The target was a Knr4/Smi1-like domain-containing protein from Betaproteobacteria: MTSTLHDLQRVRLASGAPVAACRAALDAAAGHVADAIDLLARQSAAASAPDLFDGTDWFTGPPLARSALHAAQQALGFRFPAAYAELLLMTRNGGSVRRPCFAVDRPTSWATDHIAITGIRGIGGKHGIDIATEHAIHADWGYPSWGFVFAETPTAGHTVVMFDYRACGPEGEPGVVWVDTYGDEPEVIALAPDFTAFLAGLRDADTFGGRA

The starting binder was a 93-residue minibinder: MKYLDMRDPKTREELKKEVKKILKEKGLEIELEYDATKKNAEIIVKSKKEVDILERGSKIVRLKGKKAKLPYGISFLPEDDTSYLVVRVKEID

Predicted starting complex, target first:
């Protein structure tokens, strides 16, 4: 129990939302009234979100408070790309994607002409970034330390999609790369100049003969 | 960190025992195929449950008298109704 009647009434008056929604928002915001109000406003806006996600919730974390996103940036040591932060806060805290394929101009361990992702990771939740363990995962799997994994692939950890902060520094806007650790040494392939371009490049499996 | 060679027969035998424990803990079915490289063991399994398509974990085990960390990942391919379990073995000093 992290809410009081006073705090609940403040959230209701500011948001106009039903009591049950206000209570849930306060719980998700750990009792922070301003965060709860902001979360409710963003949930209302998310109802008009674009056609990126497939509509399931198995890959989606709990509603993401701005304070939780800020804590994740501190823990990971990178400022999130603005478009990625906006997606997580305004649309959905991670999710499996409707169009999983991305063209690559050379053969990969996945396919001759593309890679596939399962979904975009959020912060927290079963399949998202767990800030307590993320550094250990990078070390265990040999993922580079100059960025972080924001998308999983259907390869059980062999490959991932990462933000690449080498050119821009930890507070810049990174490019997007595919990282393959299947072999003895990791292979890195540039996919897109930024997160928005990466999302725009996602394609249905039909583009590649029906294979994801 | 250094990976143990999973193609070594003694390492494979002991690792198979640990893999079976992981599979049992996750409610996954029978091991259909076990393929190993220098640092990876890829296990194809059949699963009656399609939940937990993507999962990461690790275990500390003893292999060939040495402590090792077993990072693992699970991924599900719905098109083939199969799961992949990938395990790595990292030596701990």
């Amino acid at each position: 129990m992290t809410s009081t009647l006073h705090d609940l009434q403040r959230v209701r008056l500011a948001s106009g939302a039903p009591v049950a929604a206000c209570r849930a928002a306060l719980d998700a915001a750990a009792g922070h009234v301003a965060d709860a109000i902001d979360l409710l406003a963003r949930q209302s806006a998310a109802a008009s979100a674009p056609d990126l996600f497939d509509g399931t919730d198995w890959f989606t974390g709990p509603p993401l408070a701005r304070s939780a996103l800020h804590a994740a940036q501190q823990a990971l040591g990178f400022r999130f790309p603005a478009a990625y932060a906006e997606l997580l806060l305004m649309t959905r805290n991670g999710g499996s994607v409707r169009r999983p394929c991305f063209a690559v101009d050379r053969p990969t361990s996945w396919a001759t002409d593309h890679i596939a992702i399962t979904g975009i990771r959020g912060i927290g939740g079963k399949h998202g970034i767990d800030i307590a363990t993320e550094h250990a995962i990078h070390a265990d799997w040999g993922y580079p330390s100059w960025g972080f994994v924001f998308a999983e692939t259907p390869t059980a950890g062999h490959t991932v999609v990462m933000f690449d902060y080498r050119a821009c520094g930890p507070e810049g806007e990174p490019g997007v790369v595919w990282v393959d650790t299947y072999g003895d040494e990791p292979e890195v392939i540039a996919l897109a100049p930024d997160f928005t371009a990466f999302l725009a490049g996602l394609r249905d499996a039909d583009t590649f003969g029906g294979r994801a | 960190m250094k990976y143990l060679d999973m193609r070594d027969p003694k390492t494979r035998e002991e690792l198979k025992k640990e893999v079976k424990k992981i599979l049992k803990e996750k409610g996954l079915e029978i091991e259909l195929e076990y393929d190993a490289t220098k640092k990876n063991a890829e296990i194809i399994v059949k699963s009656k449950k399609e939940v937990d398509i993507l999962e990461r974990g690790s275990k500390i085990v003893r292999l060939k008298g040495k402590k090792a960390k077993l990072p693992y990942g699970i991924s599900f391919l719905p098109e083939d109704d199969t799961s992949y379990l990938v395990v790595r073995v990292k030596e701990i000093d």

The site consisted largely of target loops, including Thr153 to His158 and Thr181 to Asp184, along with helical Asp140 and Trp141 and the strand residues Thr118 and Glu152. The binder met it mainly through strands 3, 4 and 5. All structures here were computed, so every effect on binding should be read as a prediction and not a measurement. Each mutant was compared with its parent sequence, the best binder up to that point.

Binding-wise, the p.Ile74Val mutant was predicted to be severely impaired. Binder Ile74, on strand 4, had only grazed target Ala156, yet with valine no reliable complex emerged. That marginal contact did not explain the cost of removing a single carbon.

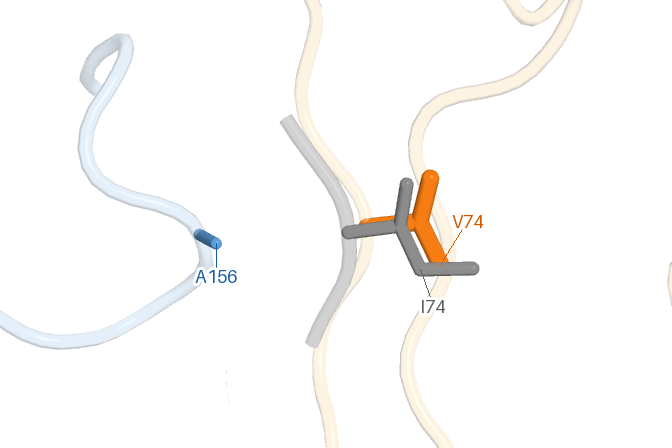
The p.Ile74Val change beside target Ala156, with the old side chain in gray, the new one in orange and the target in blue. Dashes in these pictures mark polar contacts in a single prediction; only those that persist from model to model count as bonds in the text.

The modelled grip of the p.Asp52Tyr mutant loosened greatly. Asp52, in a binder loop, had formed a salt bridge with target Lys126. A bulky, neutral tyrosine could not supply that charge pair, which may have mattered, but the mutant's placement was too uncertain to tell.

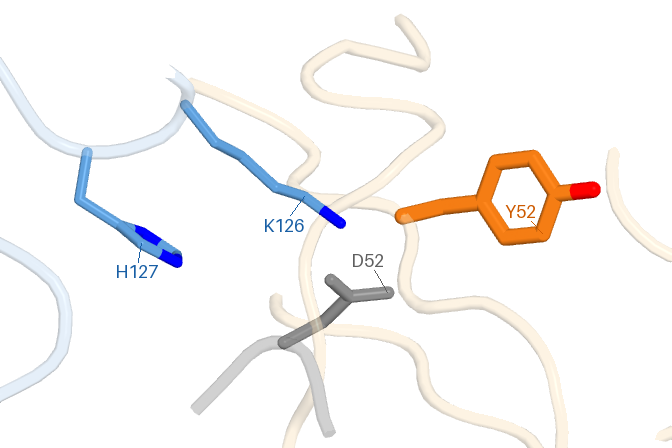
The p.Asp52Tyr mutant laid onto the parent's pose, with target Lys126 and His127.

By the model's reckoning, the mutant combining p.Pro71Leu and p.Arg88Ile was a far weaker binder than the parent sequence. Binder Pro71, on strand 4, had rested against target Asp140. Binder Arg88, on strand 5, had lain against target Trp141 and hydrogen-bonded to its backbone and to Thr181. Isoleucine's side chain could make no such bonds, but with paired changes and no dependable pose, the blame could not be assigned.

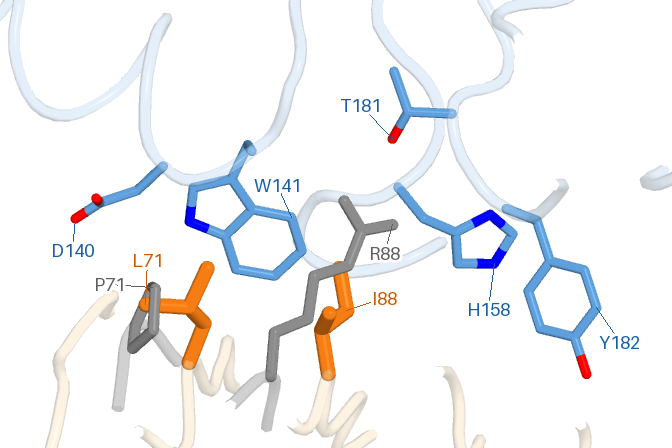
The p.Pro71Leu and p.Arg88Ile changes with target Asp140, Trp141 and Thr181.

For p.Pro71Arg, the computed call was that binding went down. The arginine traded proline's contact with target Asp140 for packing on Trp141 and hydrogen bonds to Thr181 and the Trp141 backbone. However, the binder shifted, and its Lys39 and Leu54 lost their hydrogen bonds to the target. The local gains apparently did not repay that disturbance.

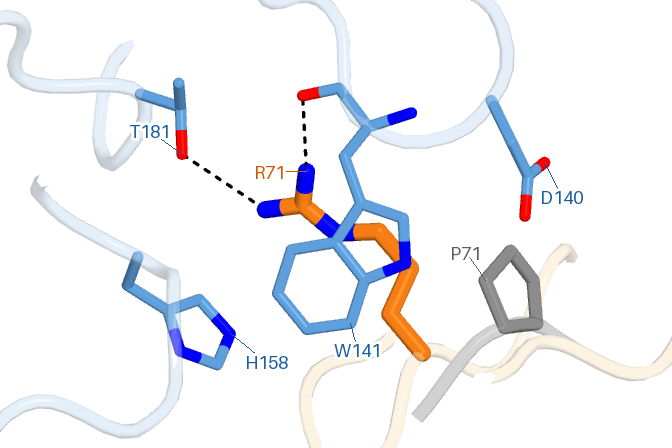
The p.Pro71Arg change with target Asp140, Trp141, His158 and Thr181.

Adding p.Pro71Ile to the binder was expected to make binding tighter. Isoleucine kept the packing against target Asp140 and extended it to Trp141, whose indole ring plausibly suited a branched hydrocarbon. Elsewhere, binder Arg56 also reached target Trp141 and binder Arg88 gained a hydrogen bond to target His158, while binder Lys90 lost its salt bridge to target Asp140. This mutant became the parent sequence.

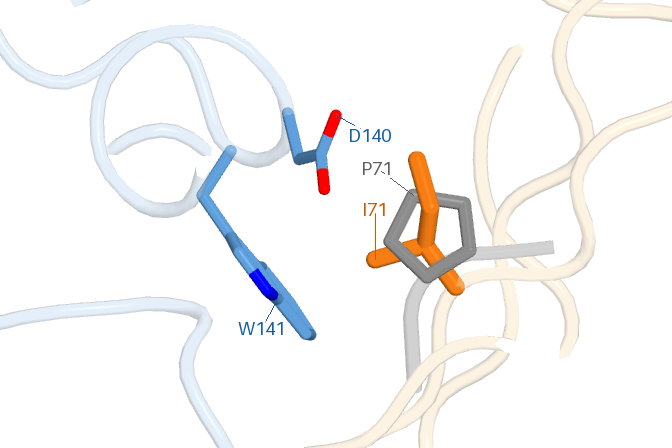
The p.Pro71Ile change with target Asp140 and Trp141.

In binding terms, the p.Tyr84Lys mutant was predicted to be impaired. Binder Tyr84, on strand 5, had lain against target Thr155 and Ala156, whereas lysine brought a positive charge close to target Arg211. Lost packing and repulsion probably both contributed.

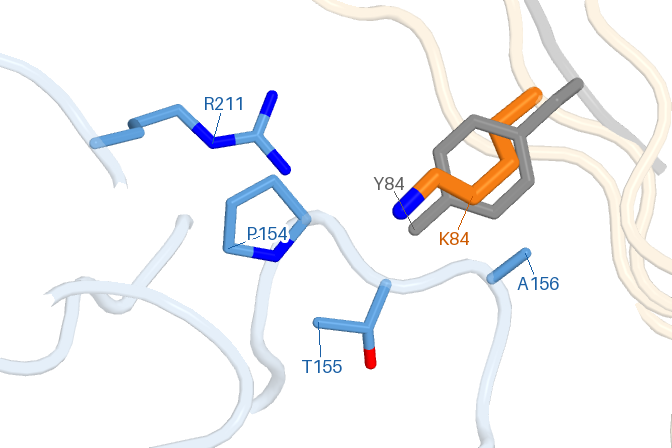
The p.Tyr84Lys change with target Thr155, Ala156 and Arg211.

The predicted grip of the p.Leu54Gln mutant tightened. Binder Leu54, on strand 3, had contacted target Trp58, Phe59 and Glu152, and its backbone had bonded to target His127. Glutamine preserved all of this and added hydrogen bonds to target Thr118 and the Thr153 backbone. The pocket seemed to reward an amide able to satisfy polar groups beside the aromatic rings. The change was carried forward.

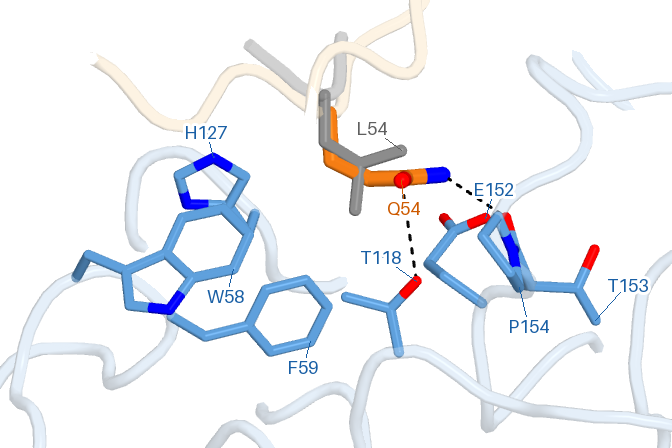
The p.Leu54Gln change with target Trp58, Phe59, Thr118, Glu152 and Thr153.

As modelled, the p.Ile71Arg mutant was a much weaker binder than the parent sequence. Like isoleucine, arginine lay against target Asp140 and Trp141, and it added a bond to the Asp140 backbone. Yet the pose moved, and binder Tyr3, Thr37 and Lys39 lost contacts with the target. In both backgrounds tested, this long, charged side chain appeared to fit only by displacing the binder.

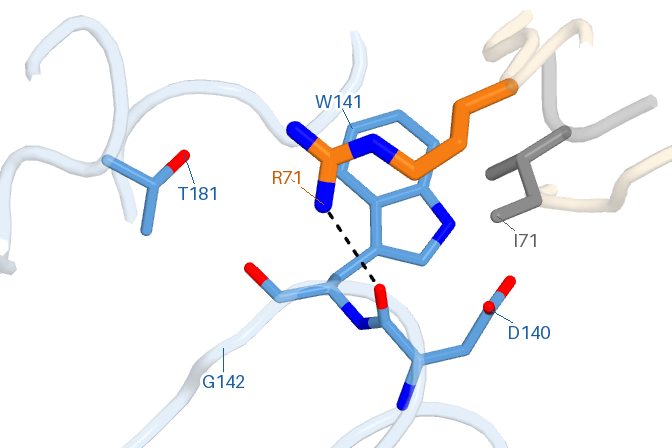
The p.Ile71Arg change with target Asp140, Trp141, Gly142 and Thr181.

The prediction for p.Arg88Tyr was that binding fell sharply. Tyrosine still leaned on target Trp141, but lost arginine's hydrogen bonds to target His158, Thr181 and the backbones of Trp141 and Thr181. Packing alone seemed a poor substitute for a guanidinium group, which can donate hydrogen bonds in several directions at once.

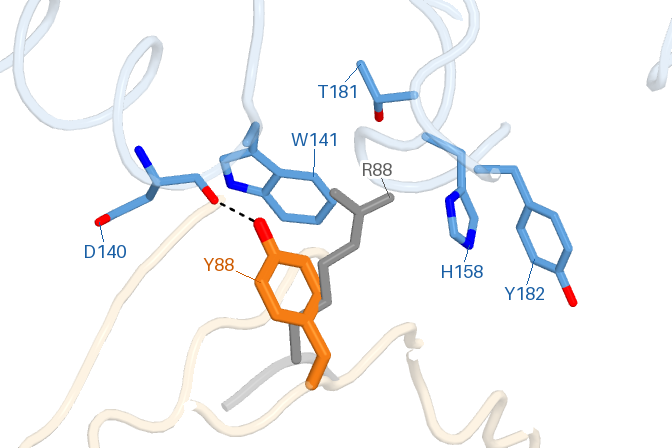
The p.Arg88Tyr change with target Trp141, His158 and Thr181.

Introducing p.Glu55Ala and p.Arg56Val together was expected to make binding far weaker. On strand 3, binder Glu55 had merely brushed target Lys126. Binder Arg56 had packed against target Ile137, Trp141 and Tyr143, hydrogen-bonded to Tyr143 and paired with Glu152. The arginine was thus the likelier loss, although neither change was tested alone and the mutant could not be placed reliably.

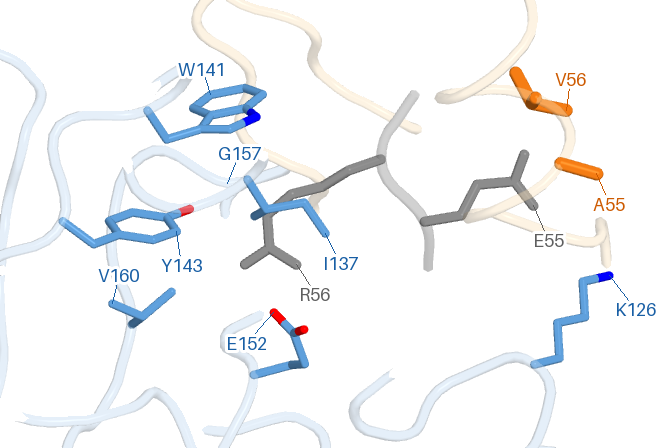
The p.Glu55Ala and p.Arg56Val mutant laid onto the parent's pose, with target Lys126, Tyr143 and Glu152.

Binding-wise, the mutant carrying p.Arg56Lys and p.Val86Asn was predicted to be improved. Lysine gave up arginine's packing but retained the hydrogen bond to target Tyr143 and the salt bridge to Glu152. On strand 5, binder Val86 had contacted target Trp141, Ala156 and His158; asparagine stayed against Trp141 and bonded to the backbones of Thr155 and Ala156. Binder Ser75 also gained a bond to the backbone of target Pro154. Better pairing with this loop offered a plausible explanation, but neither change could be credited alone. Both entered the parent sequence.

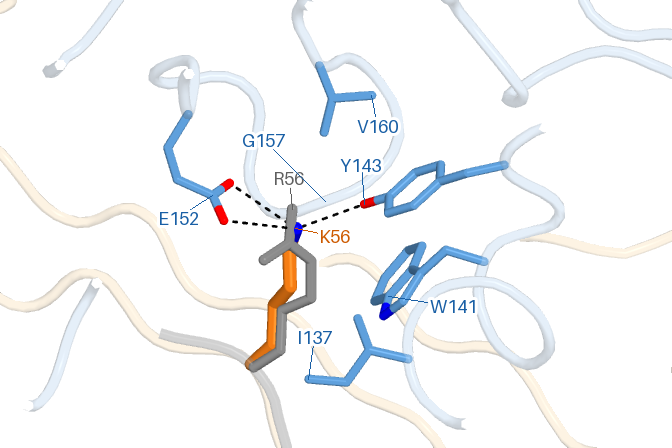
The p.Arg56Lys change with target Ile137, Trp141, Tyr143 and Glu152.

The computed grip of the p.Lys56Gln mutant neither tightened nor loosened appreciably. Glutamine lost the salt bridge to target Glu152, kept the hydrogen bond to Tyr143 and settled against Trp141 and Gly157. Meanwhile, binder Gln54 picked up a hydrogen bond to target Glu152. A charge at position 56 therefore seemed dispensable when other contacts compensated. The parent sequence kept lysine.

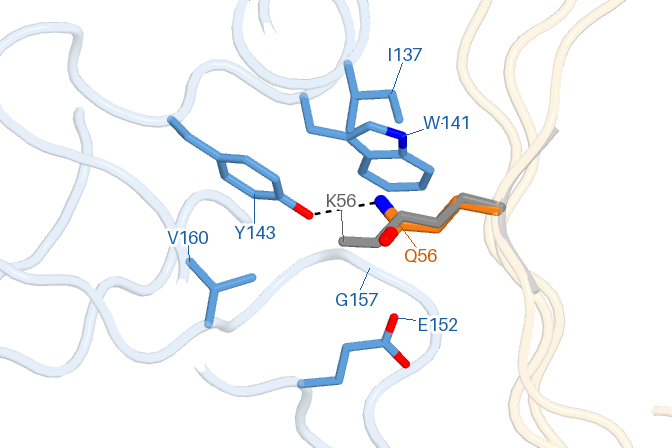
The p.Lys56Gln change with target Trp141, Tyr143, Glu152 and Gly157.

By the model's estimate, the mutant with p.Lys39Leu and p.Ser58Glu bound far more weakly than the parent sequence. Lys39, in a binder loop, had hydrogen-bonded to the backbones of target Thr181 and Gly183, while leucine scarcely reached Gly183. On strand 3, binder Ser58 had been in faint contact with target Asp140, and glutamate now set one negative charge beside another. Either defect, or both, could have been responsible.

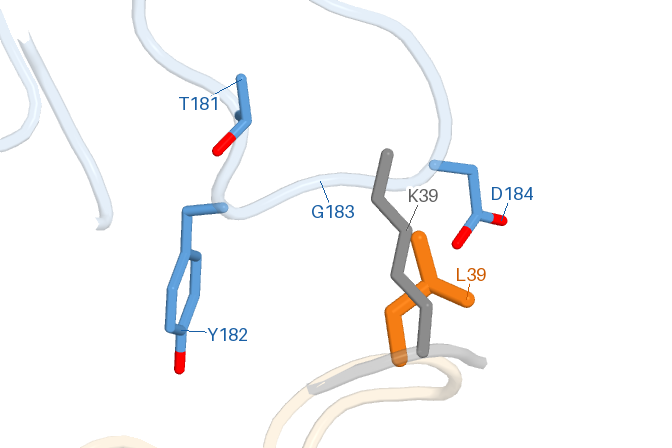
The p.Lys39Leu change with target Thr181, Tyr182, Gly183 and Asp184.

For p.Gly73Met, the computed call was a steep drop in binding. Binder Gly73, on strand 4, had hardly contacted target Trp141 and Ala156, whereas methionine pressed against both and against Gly157. Contacts elsewhere rearranged, and binder Gln54 lost its hold on target Thr118. The added bulk may have kept the rest of the sheet from seating properly.

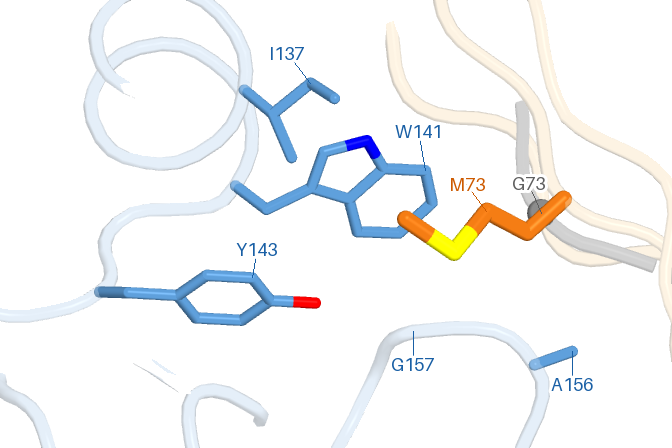
The p.Gly73Met change with target Trp141, Ala156 and Gly157.

Putting p.Gln54Pro into the binder was expected to make binding much weaker. Glutamine's hydrogen bonds to target Thr118 and the Thr153 backbone vanished, leaving proline just within reach of target Lys126. Binder contacts with target Tyr182 and Asp184 were lost as well. Proline, which restricts the backbone and has no amide hydrogen, may also have distorted strand 3.

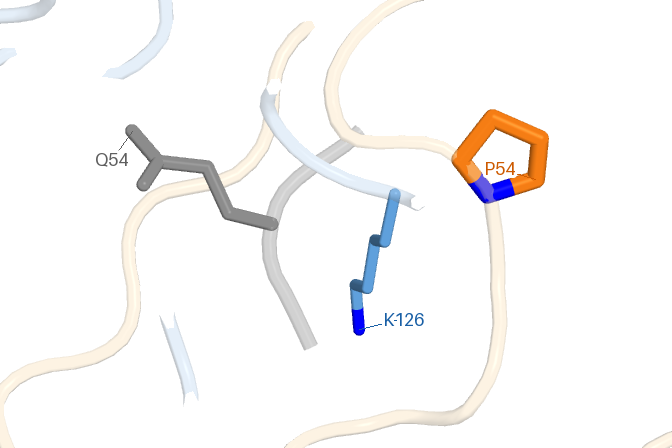
The p.Gln54Pro change near target Lys126, with the parent binder laid onto the mutant's pose.

As for binding, the p.Lys38Glu mutant was predicted to be impaired. Lys38, in a binder loop, had formed a salt bridge with target Asp184. Glutamate left two acidic groups close together, presumably turning attraction into repulsion.

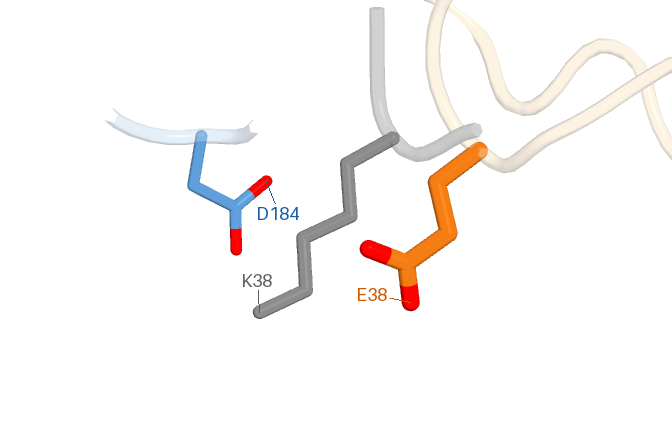
The p.Lys38Glu change with target Asp184.

The modelled grip of the p.Ile71His mutant loosened drastically. Isoleucine had nestled against target Asp140 and Trp141, but histidine yielded no trustworthy arrangement of the complex. A flat, polar ring perhaps matched this spot less well than an aliphatic side chain.

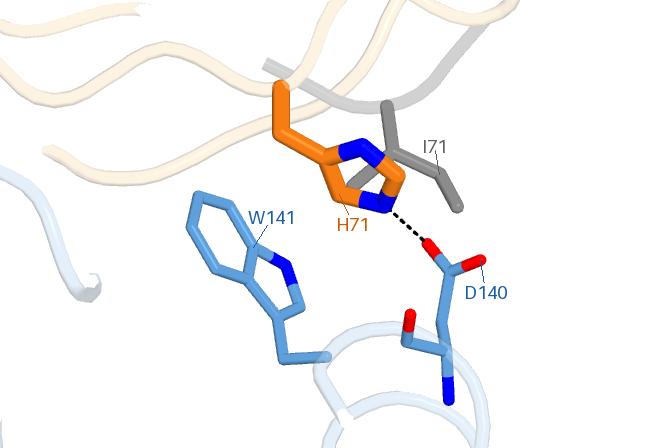
The p.Ile71His change with target Asp140 and Trp141.

By the model's reckoning, the p.Asn86Gly mutant was a weaker binder than the parent sequence. Glycine forfeited the hydrogen bonds to the backbones of target Thr155 and Ala156 and only skimmed Trp141. Binder Asp35, Thr37 and Lys38 also lost their contacts with target Tyr182 or Asp184. This suggested that the asparagine side chain was useful, though it did not show that asparagine alone outperformed valine.

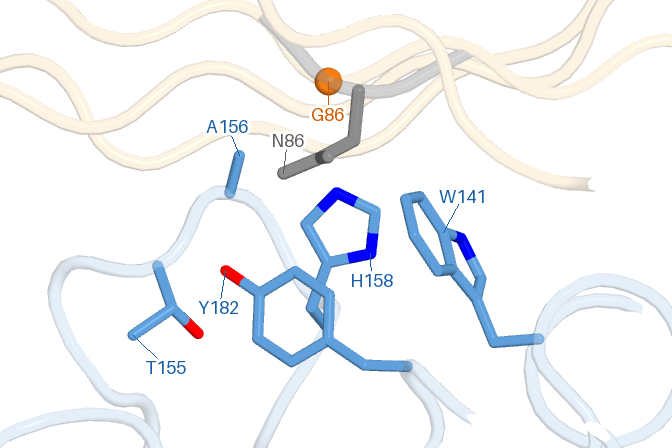
The p.Asn86Gly change with target Trp141, Thr155, Ala156 and His158.

The best design overall carried p.Leu54Gln, p.Arg56Lys, p.Pro71Ile and p.Val86Asn. It was predicted to bind far better than the starting binder, and its interface was modelled with confidence.

Its sequence was: MKYLDMRDPKTREELKKEVKKILKEKGLEIELEYDATKKNAEIIVKSKKEVDIQEKGSKIVRLKGKKAKLIYGISFLPEDDTSYLNVRVKEID

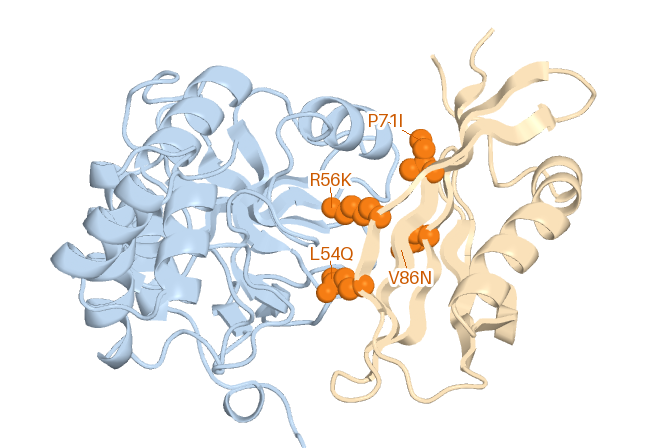
The final complex, with the target in pale blue, the binder in pale orange and the side chains that differed from the start as orange spheres.

Taken together, the predictions favored a binder that packed around target Asp140 and Trp141 while hydrogen-bonding to the surrounding loops. At the center, they favored isoleucine at binder position 71, arginine at 88 to reach the backbones of target Trp141 and Thr181, and retention of binder Gly73 and Ile74. Asparagine at 86, adopted together with lysine at 56, supplied bonds to the backbones of target Thr155 and Ala156. On strand 3, they favored glutamine at 54 for target Thr118 and Thr153, and a long polar side chain at 56, either lysine or glutamine, for target Tyr143. In the binder loop, they favored a positive charge at 38 opposite target Asp184 and, less certainly, a hydrogen-bond donor at 39.

The predictions disfavored like charges beside target Asp184 or Arg211, and possibly Asp140. In the binder, they also disfavored tyrosine at 52 or 88, proline at 54, arginine or histidine at 71, methionine at 73 and glycine at 86. New contacts tended to help predicted binding when they left the binder's main hydrogen bonds to the target in place.